# Reshaping a minibinder against glycine cleavage system H protein

An exposed phenylalanine marks this site on glycine cleavage system H protein. It sits on a strand, with valines nearby and acidic residues around the edges.

Target sequence: MNFPQNLKYTNEHEWIRVEGDIAYVGITDYAQEQLGDIVFVDIPTVGETLEAGETFGTIEVVKTISDLFLPLAGEILEQNEALEENPELVNKDPYGEGWLIKMKPADASAAEDLLDAEAYKAVVNG

Starting binder: SSERERMIEQLRESLEHVSRLERRLERQLRKPGIPPSKRERIEMVIEEIEEYMRELRRQLEELQRQ

Structure prediction before any mutation:
């Protein structure tokens, strides 16, 4: 199970990577393993500004639809277009090519309040 | 009985979900130029959906007989 040290995490198994004024968001290796094969990723919120903890999209597997919760308040700039054709990238490379959205955080420093890799590892093992 | 009715409604909602998912996947199979490995993956998921739908229908029938 991989827990990159350069990311912040939520209790709902999202990760966020802040890169200056923008950030990338995805689901963790643990989350994709628990969900199974990803069939569709739907991000209807591109262009919207949401609060932290709001649903920004859904992941669809055979048995269920799982909500995706925004780690930080901000604007949803883009969805990962590769997932339309290759949703399995979320399973194969959740921290890399399997990213879900690019966003502009309202306050990037708020990421300091999210879980680091050690704290998130404790959630998974908990 | 309201518990039973709620369970029946949840099963019907699940059947609607997987039916919509199957139709969406079938549309993807009809796209020109789909790579063989992607076709095979989608076909495997469709088979899983159909198996799950049979299970949901079985459960629904059982609850409706009670």
């Amino acid at each position: 199970m991989n827990f990159p040290q350069n990311l912040k995490y939520t209790n709902e198994h999202e990760w966020i990577r802040v890169e200056g004024d923008i950030a990338y968001v995805g689901i963790t290796d643990y989350a994709q393993e628990q969900l199974g094969d990803i069939v569709f990723v739907d991000i209807p919120t591109v262009g919207e500004t949401l609060e932290a903890g709001e649903t920004f999209g859904t992941i669809e597997v055979v048995k269920t639809i799982s909500d995706l919760f925004l780690p930080l308040a901000g604007e949803i700039l883009e969805q990962n277009e590769a997932l339309e054709e290759n949703p399995e990238l979320v399973n194969k490379d959740p921290y890399g090519e399997g990213w879900l959205i690019k966003m502009k955080p309202a306050d990037a420093s708020a990421a300091e309040d999210l879980l680091d890799a050690e704290a998130y590892k404790a959630v998974v093992n908990g | 009985s309201s518990e039973r009715e709620r369970m029946i409604e949840q099963l019907r909602e699940s059947l609607e979900h997987v039916s919509r998912l199957e139709r969406r996947l079938e549309r993807q199979l009809r796209k020109p130029g789909i790579p063989p490995s992607k076709r095979e993956r989608i076909e495997m998921v469709i088979e899983e959906i159909e198996e799950y739908m049979r299970e949901l229908r079985r459960q629904l029938e059982e609850l409706q007989r009670q």

The binder meets this patch with two helices. All substitutions are in the binder, and each design is compared with the baseline, meaning the best design so far. Structures and binding outcomes alike are computed, and none has been tested experimentally.

## 1. L21E

Leu21, on helix 1, rests against the target's Val39, Phe40 and Glu60. The binder bearing L21E is predicted to stick far less well than the baseline. No reliable binding pose emerges, probably because glutamate sacrifices hydrophobic contact and brings a like charge to Glu60.

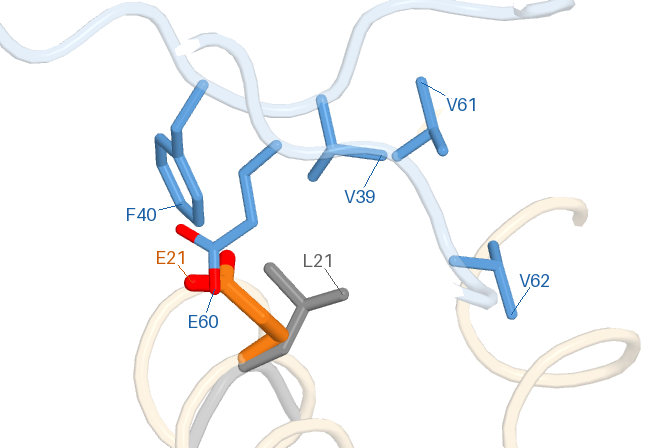
L21E overlaid on the baseline pose (old side chain gray, new orange, target blue), near target Val39, Phe40 and Glu60. The close-ups each come from a single predicted structure, whose polar contacts are dashed; the discussion ignores those that don't recur across predictions.

## 2. L25W, K38N and R41H

Leu25, on helix 1, touches target Val39 and Phe40. On helix 2, Lys38 and Arg41 form salt bridges with target Glu85 and Glu88, respectively. The prediction for this trio: a much worse binder. Its placement is uncertain. Tryptophan may be too bulky, but this design cannot separate the effects.

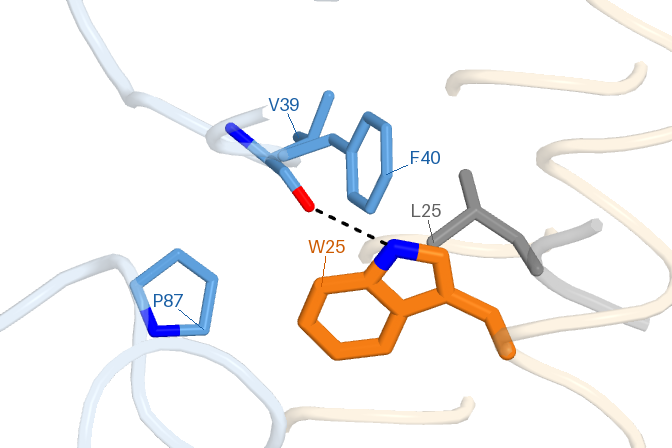
L25W beside target Val39, Phe40 and Pro87.

## 3. R41H

Besides pairing with target Glu88, Arg41 hydrogen-bonds to the backbone of target Ile38. The thing to know about R41H is that it leaves predicted binding about the same. Histidine makes no lasting contact, so arginine's interactions appear dispensable, and R41H alone doesn't explain the previous loss. The baseline keeps Arg41.

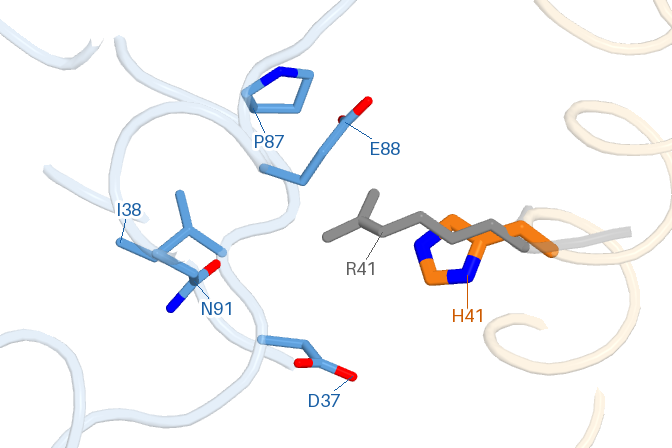
R41H beside target Ile38, Glu88 and Asn91.

## 4. L21F

This puts a ring where Leu21 meets target Val39, Phe40 and Glu60. With L21F, the binder is expected to hold on far more weakly than the baseline. It finds no convincing pose, suggesting that shape matters here as well as hydrophobicity.

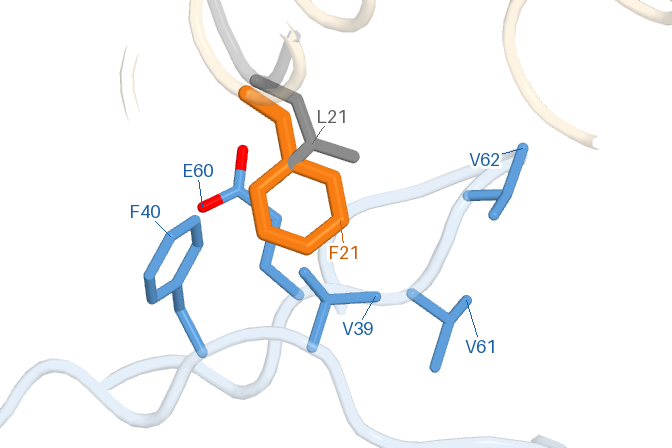
L21F overlaid on the baseline pose, near target Val39, Phe40 and Glu60.

## 5. H17E, R24W and V45L

On helix 1, His17 hydrogen-bonds to target Glu60, while Arg24 touches target Phe40 and pairs with Asp42 and Glu60. Val45, on helix 2, contacts target Val39. The computed result: a far weaker binder, with no dependable pose. Adding an acid and removing a base plausibly suits this acidic surface poorly, though no substitution is isolated.

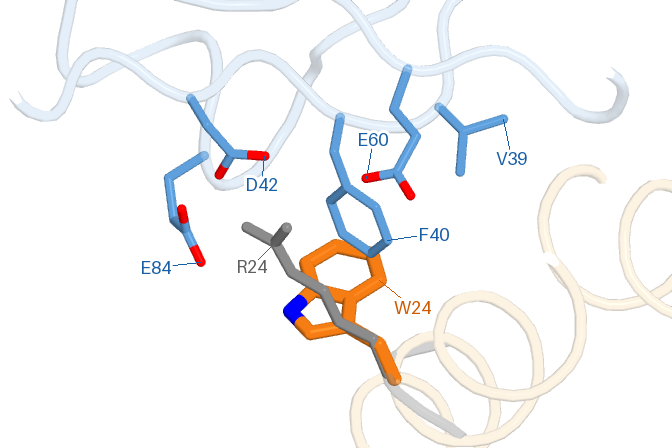
R24W overlaid on the baseline pose, near target Phe40, Asp42 and Glu60.

## 6. H17K, R24Q and K38R

His17 and Arg24 both engage target Glu60, and Lys38 pairs with target Glu85. Together, these substitutions greatly weaken the modelled interaction and leave the pose unresolved. Net charge hardly changes, so the placement of polar groups may matter more than their sum.

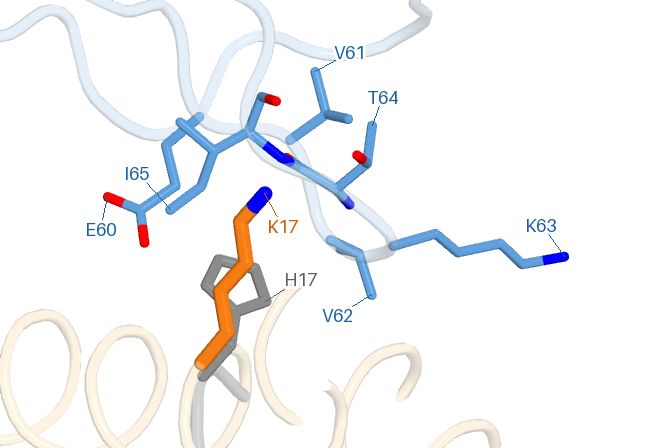
H17K overlaid on the baseline pose, near target Glu60, Val62 and Ile65.

## 7. L21Y, R24M and K38I

Leu21 and Arg24 both lean on target Phe40, while Arg24 and Lys38 pair with target acids. This binder is predicted to stick much less well than the baseline and cannot be placed reliably. A ring at position 21 and the lost positive charges could each contribute.

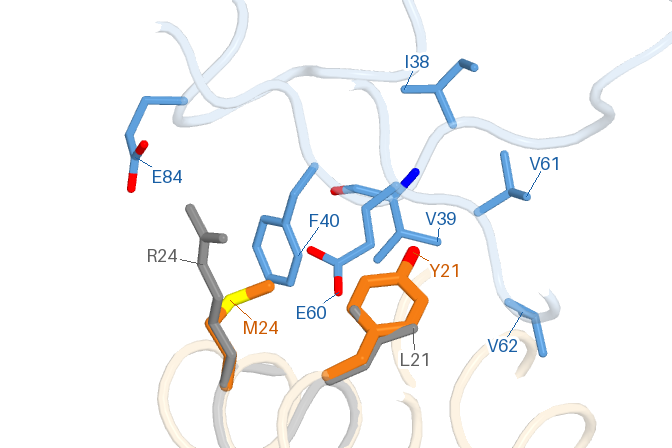
L21Y and R24M overlaid on the baseline pose, near target Val39, Phe40 and Glu60.

## 8. H17Q

His17 hydrogen-bonds to the target's Glu60 and Val62 backbone, and lies against its Ile65. The forecast for H17Q: a much poorer binder. No trustworthy pose remains. Glutamine can form hydrogen bonds too, but perhaps lacks the geometry or the capacity for positive charge that suits this spot.

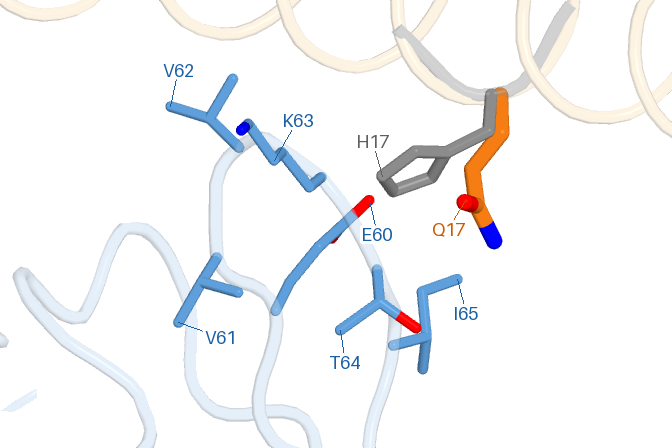
H17Q overlaid on the baseline pose, near target Glu60, Val62 and Ile65.

## 9. L21R

Arginine replaces the leucine lying against target Val39, Phe40 and Glu60. L21R weakens the predicted interaction, and the pose is uncertain. The loss is milder than with glutamate, possibly because attraction to Glu60 partly offsets the missing leucine packing.

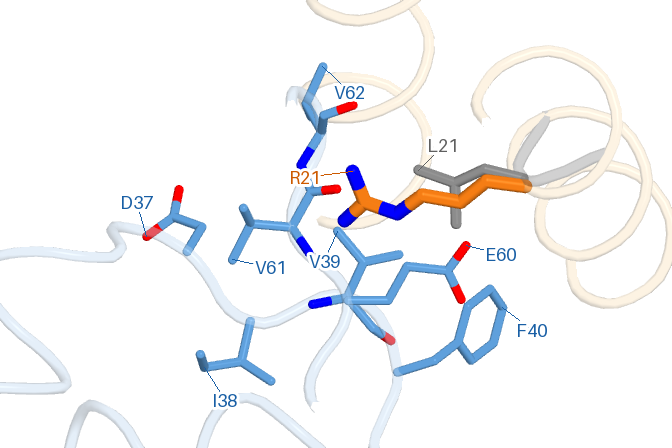
L21R overlaid on the baseline pose, near target Val39, Phe40 and Glu60.

## 10. I49E

Ile49, on helix 2, sits against target Val62. The binder carrying I49E is expected to bind less well than the baseline. It has no clear placement, and the likely cost is putting a charge against a nonpolar side chain.

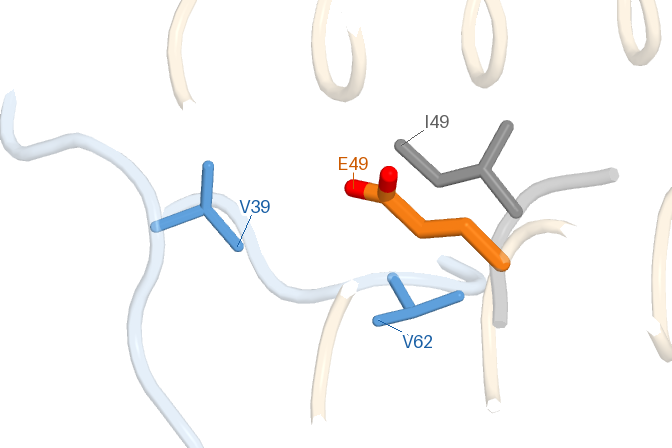
I49E beside target Val39 and Val62.

## 11. L21I, L25M and V45M

Leu21, Leu25 and Val45 all converge on target Val39. The modelled outcome: a worse binder, without a settled pose. Every replacement is hydrophobic, which suggests that this cluster is sensitive to branching or length, though the responsible position is unknown.

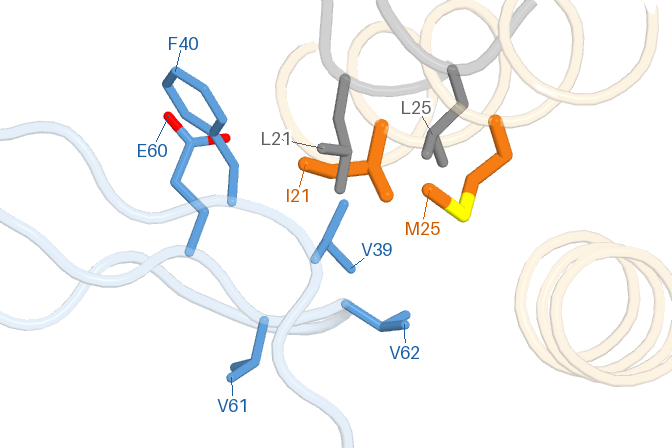
L21I and L25M beside target Val39, Phe40 and Glu60.

## 12. V18I, L21E and E48Q

Val18 (helix 1) and Glu48 (helix 2) only graze target Val62, while Leu21 contacts target Val39, Phe40 and Glu60. The combination sharply weakens computed binding and yields no credible pose. L21E causes a large loss alone, so this says little about its companions.

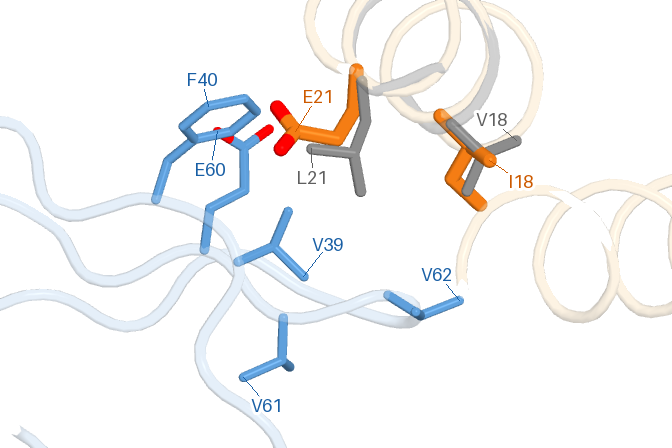
L21E and V18I overlaid on the baseline pose, near target Phe40, Glu60 and Val62.

## 13. H17R

His17 contacts the target's Glu60, Ile65 and Val62 backbone. The binder bearing H17R is predicted to stick far better than the baseline, and takes its place.

Arg17 forms a salt bridge with target Glu60, lies along Thr64 and Ile65, and hydrogen-bonds to the target backbone at Val61, Val62 and Lys63. Its long reach and broad, charged tip probably let it satisfy the acid and the backbone together, which neutral glutamine could not match. The gain comes despite Leu21 losing contact with target Phe40.

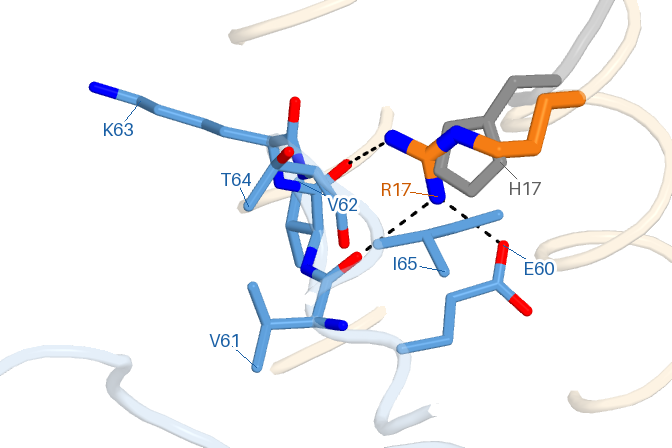
H17R beside target Glu60 through Ile65.

## 14. Y52R

Tyr52, on helix 2, covers Val62 and Lys63 in a target loop. The prediction for Y52R: a far worse binder. Its position on the target becomes doubtful. Losing the ring probably removes useful packing, and Lys63 may repel the new charge.

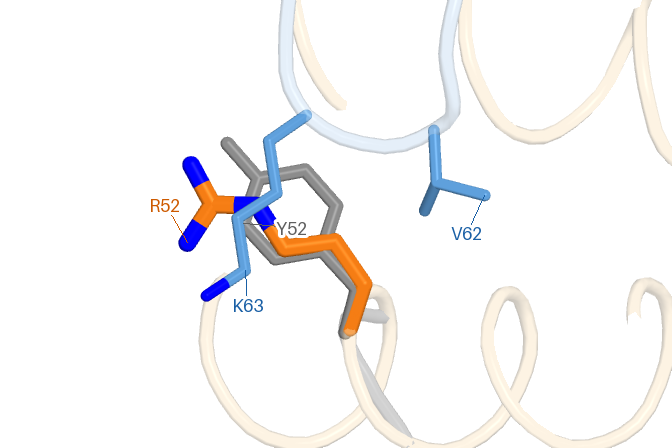
Y52R overlaid on the baseline pose, near target Val62 and Lys63.

## 15. Y52F

This removes the hydroxyl from the ring contacting target Val62 and Lys63. The thing to know about Y52F is that it strengthens the predicted interaction, so it joins H17R in the baseline.

Phe52 keeps the same partners. Elsewhere, Leu21 regains target Phe40, and the binder's loop residue Lys31 loses its salt bridge to target Glu85. The contacts don't clearly explain the gain, though a less polar ring may be easier to bury.

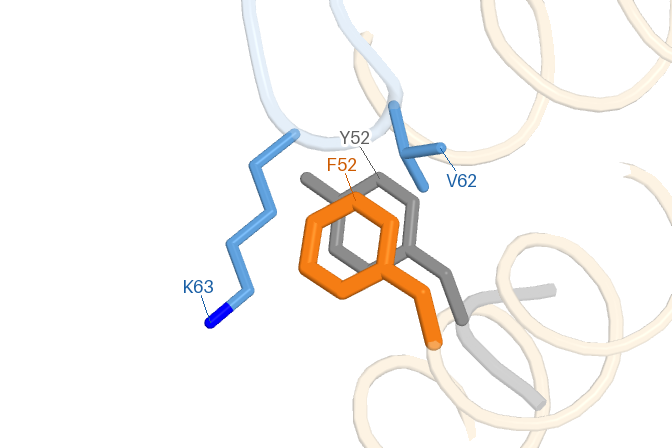
Y52F beside target Val62 and Lys63.

## 16. Q28I, P35S and K38R

In this baseline, Gln28 on helix 1 only brushes target Phe40, Pro35 in the binder's loop has no persistent target contact, and Lys38 pairs with target Glu85. The binder with all three substitutions is expected to hold on better, and becomes the baseline.

Ile28 now nestles against target Phe40, and Val45 picks up contact with target Val39. Arg38 touches target Glu85 and hydrogen-bonds to the backbone of Glu84 and Glu85, while Ser35 stays unengaged. Added hydrophobic coverage and backbone bonding are both plausible causes, but neither is tested alone.

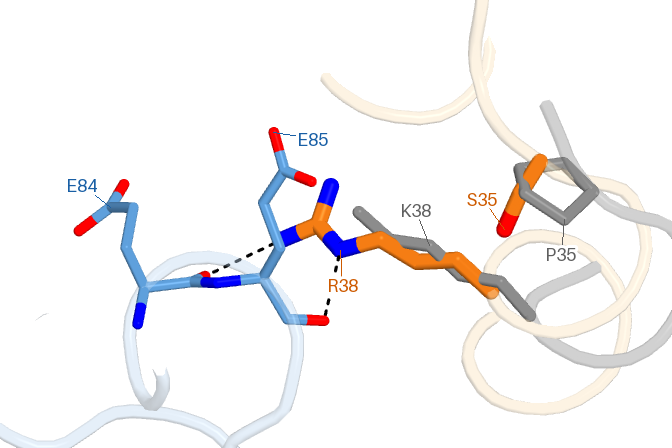
K38R and P35S, with target Glu84 and Glu85.

## 17. L25D

Leu25 presses against target Val39 and Phe40. The computed verdict on L25D: a much weaker binder.

Asp25 makes no stable contact. Ile28 loses target Phe40, Leu21 loses target Glu60, and Arg38 loses its bond to the target's Glu84 backbone. New contacts from Arg24 to the target's Val39 backbone and from Lys31 to target Glu85 don't compensate. A short, charged side chain probably cannot cover this nonpolar patch.

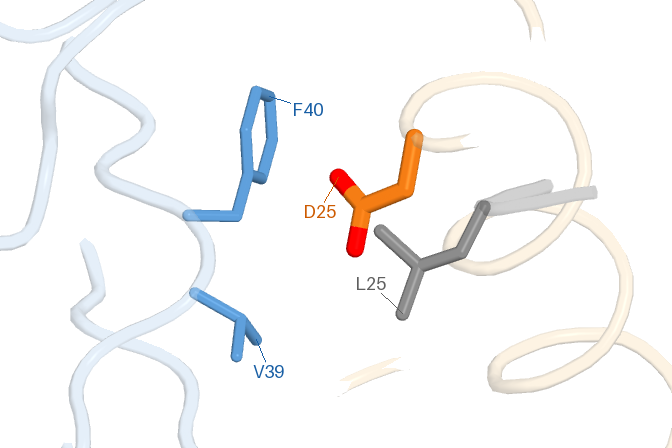
L25D beside target Val39 and Phe40.

## 18. E48Y

Glu48 now sits close to a like charge, target Asp37. E48Y greatly weakens the modelled interaction, leaving no reliable pose to explain why. Tyrosine's bulk may outweigh any relief from repulsion.

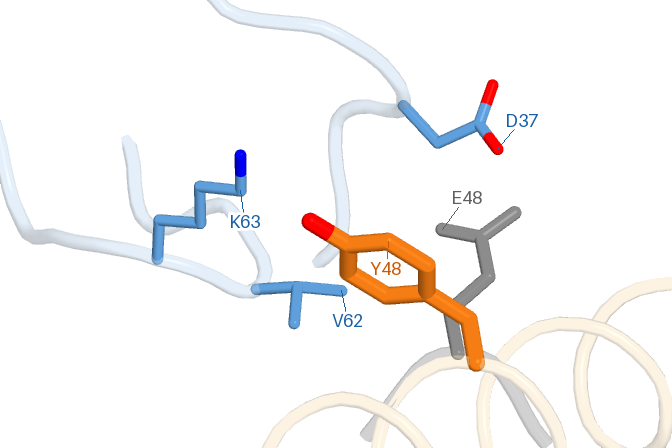
E48Y overlaid on the baseline pose, near target Asp37, Val62 and Lys63.

## What this target wants

The best binder is design 16, which carries H17R, Q28I, P35S, K38R and Y52F and is predicted to bind far better than the start.

Final binder: SSERERMIEQLRESLERVSRLERRLERILRKPGISPSRRERIEMVIEEIEEFMRELRRQLEELQRQ

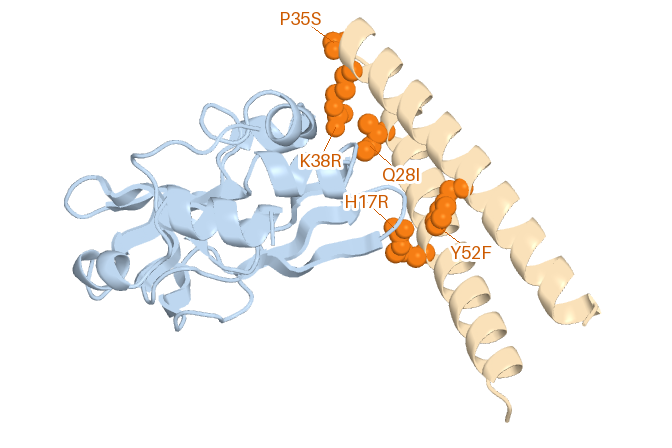
The final complex, with the target pale blue, the binder pale orange and side chains that differ from the start as orange spheres.

The predictions favor aliphatic side chains over the target's Val39 and Phe40, especially Leu21 and Leu25, with Ile28 and Val45 alongside. Target Val62 is well served by Ile49 and a plain aromatic ring at binder position 52.

Among polar contacts, the clearest preference is arginine at binder position 17, engaging target Glu60 and the adjoining backbone. Arg24 and Arg38 also touch the target, but their individual value is untested, and position 41 tolerates histidine.

The predictions argue against acids at binder positions 21, 25 and 49, arginine at 21 or 52, glutamine at 17, and aromatic bulk at 21 or 48. Even swapping one hydrophobic residue for another around target Val39 calls for care.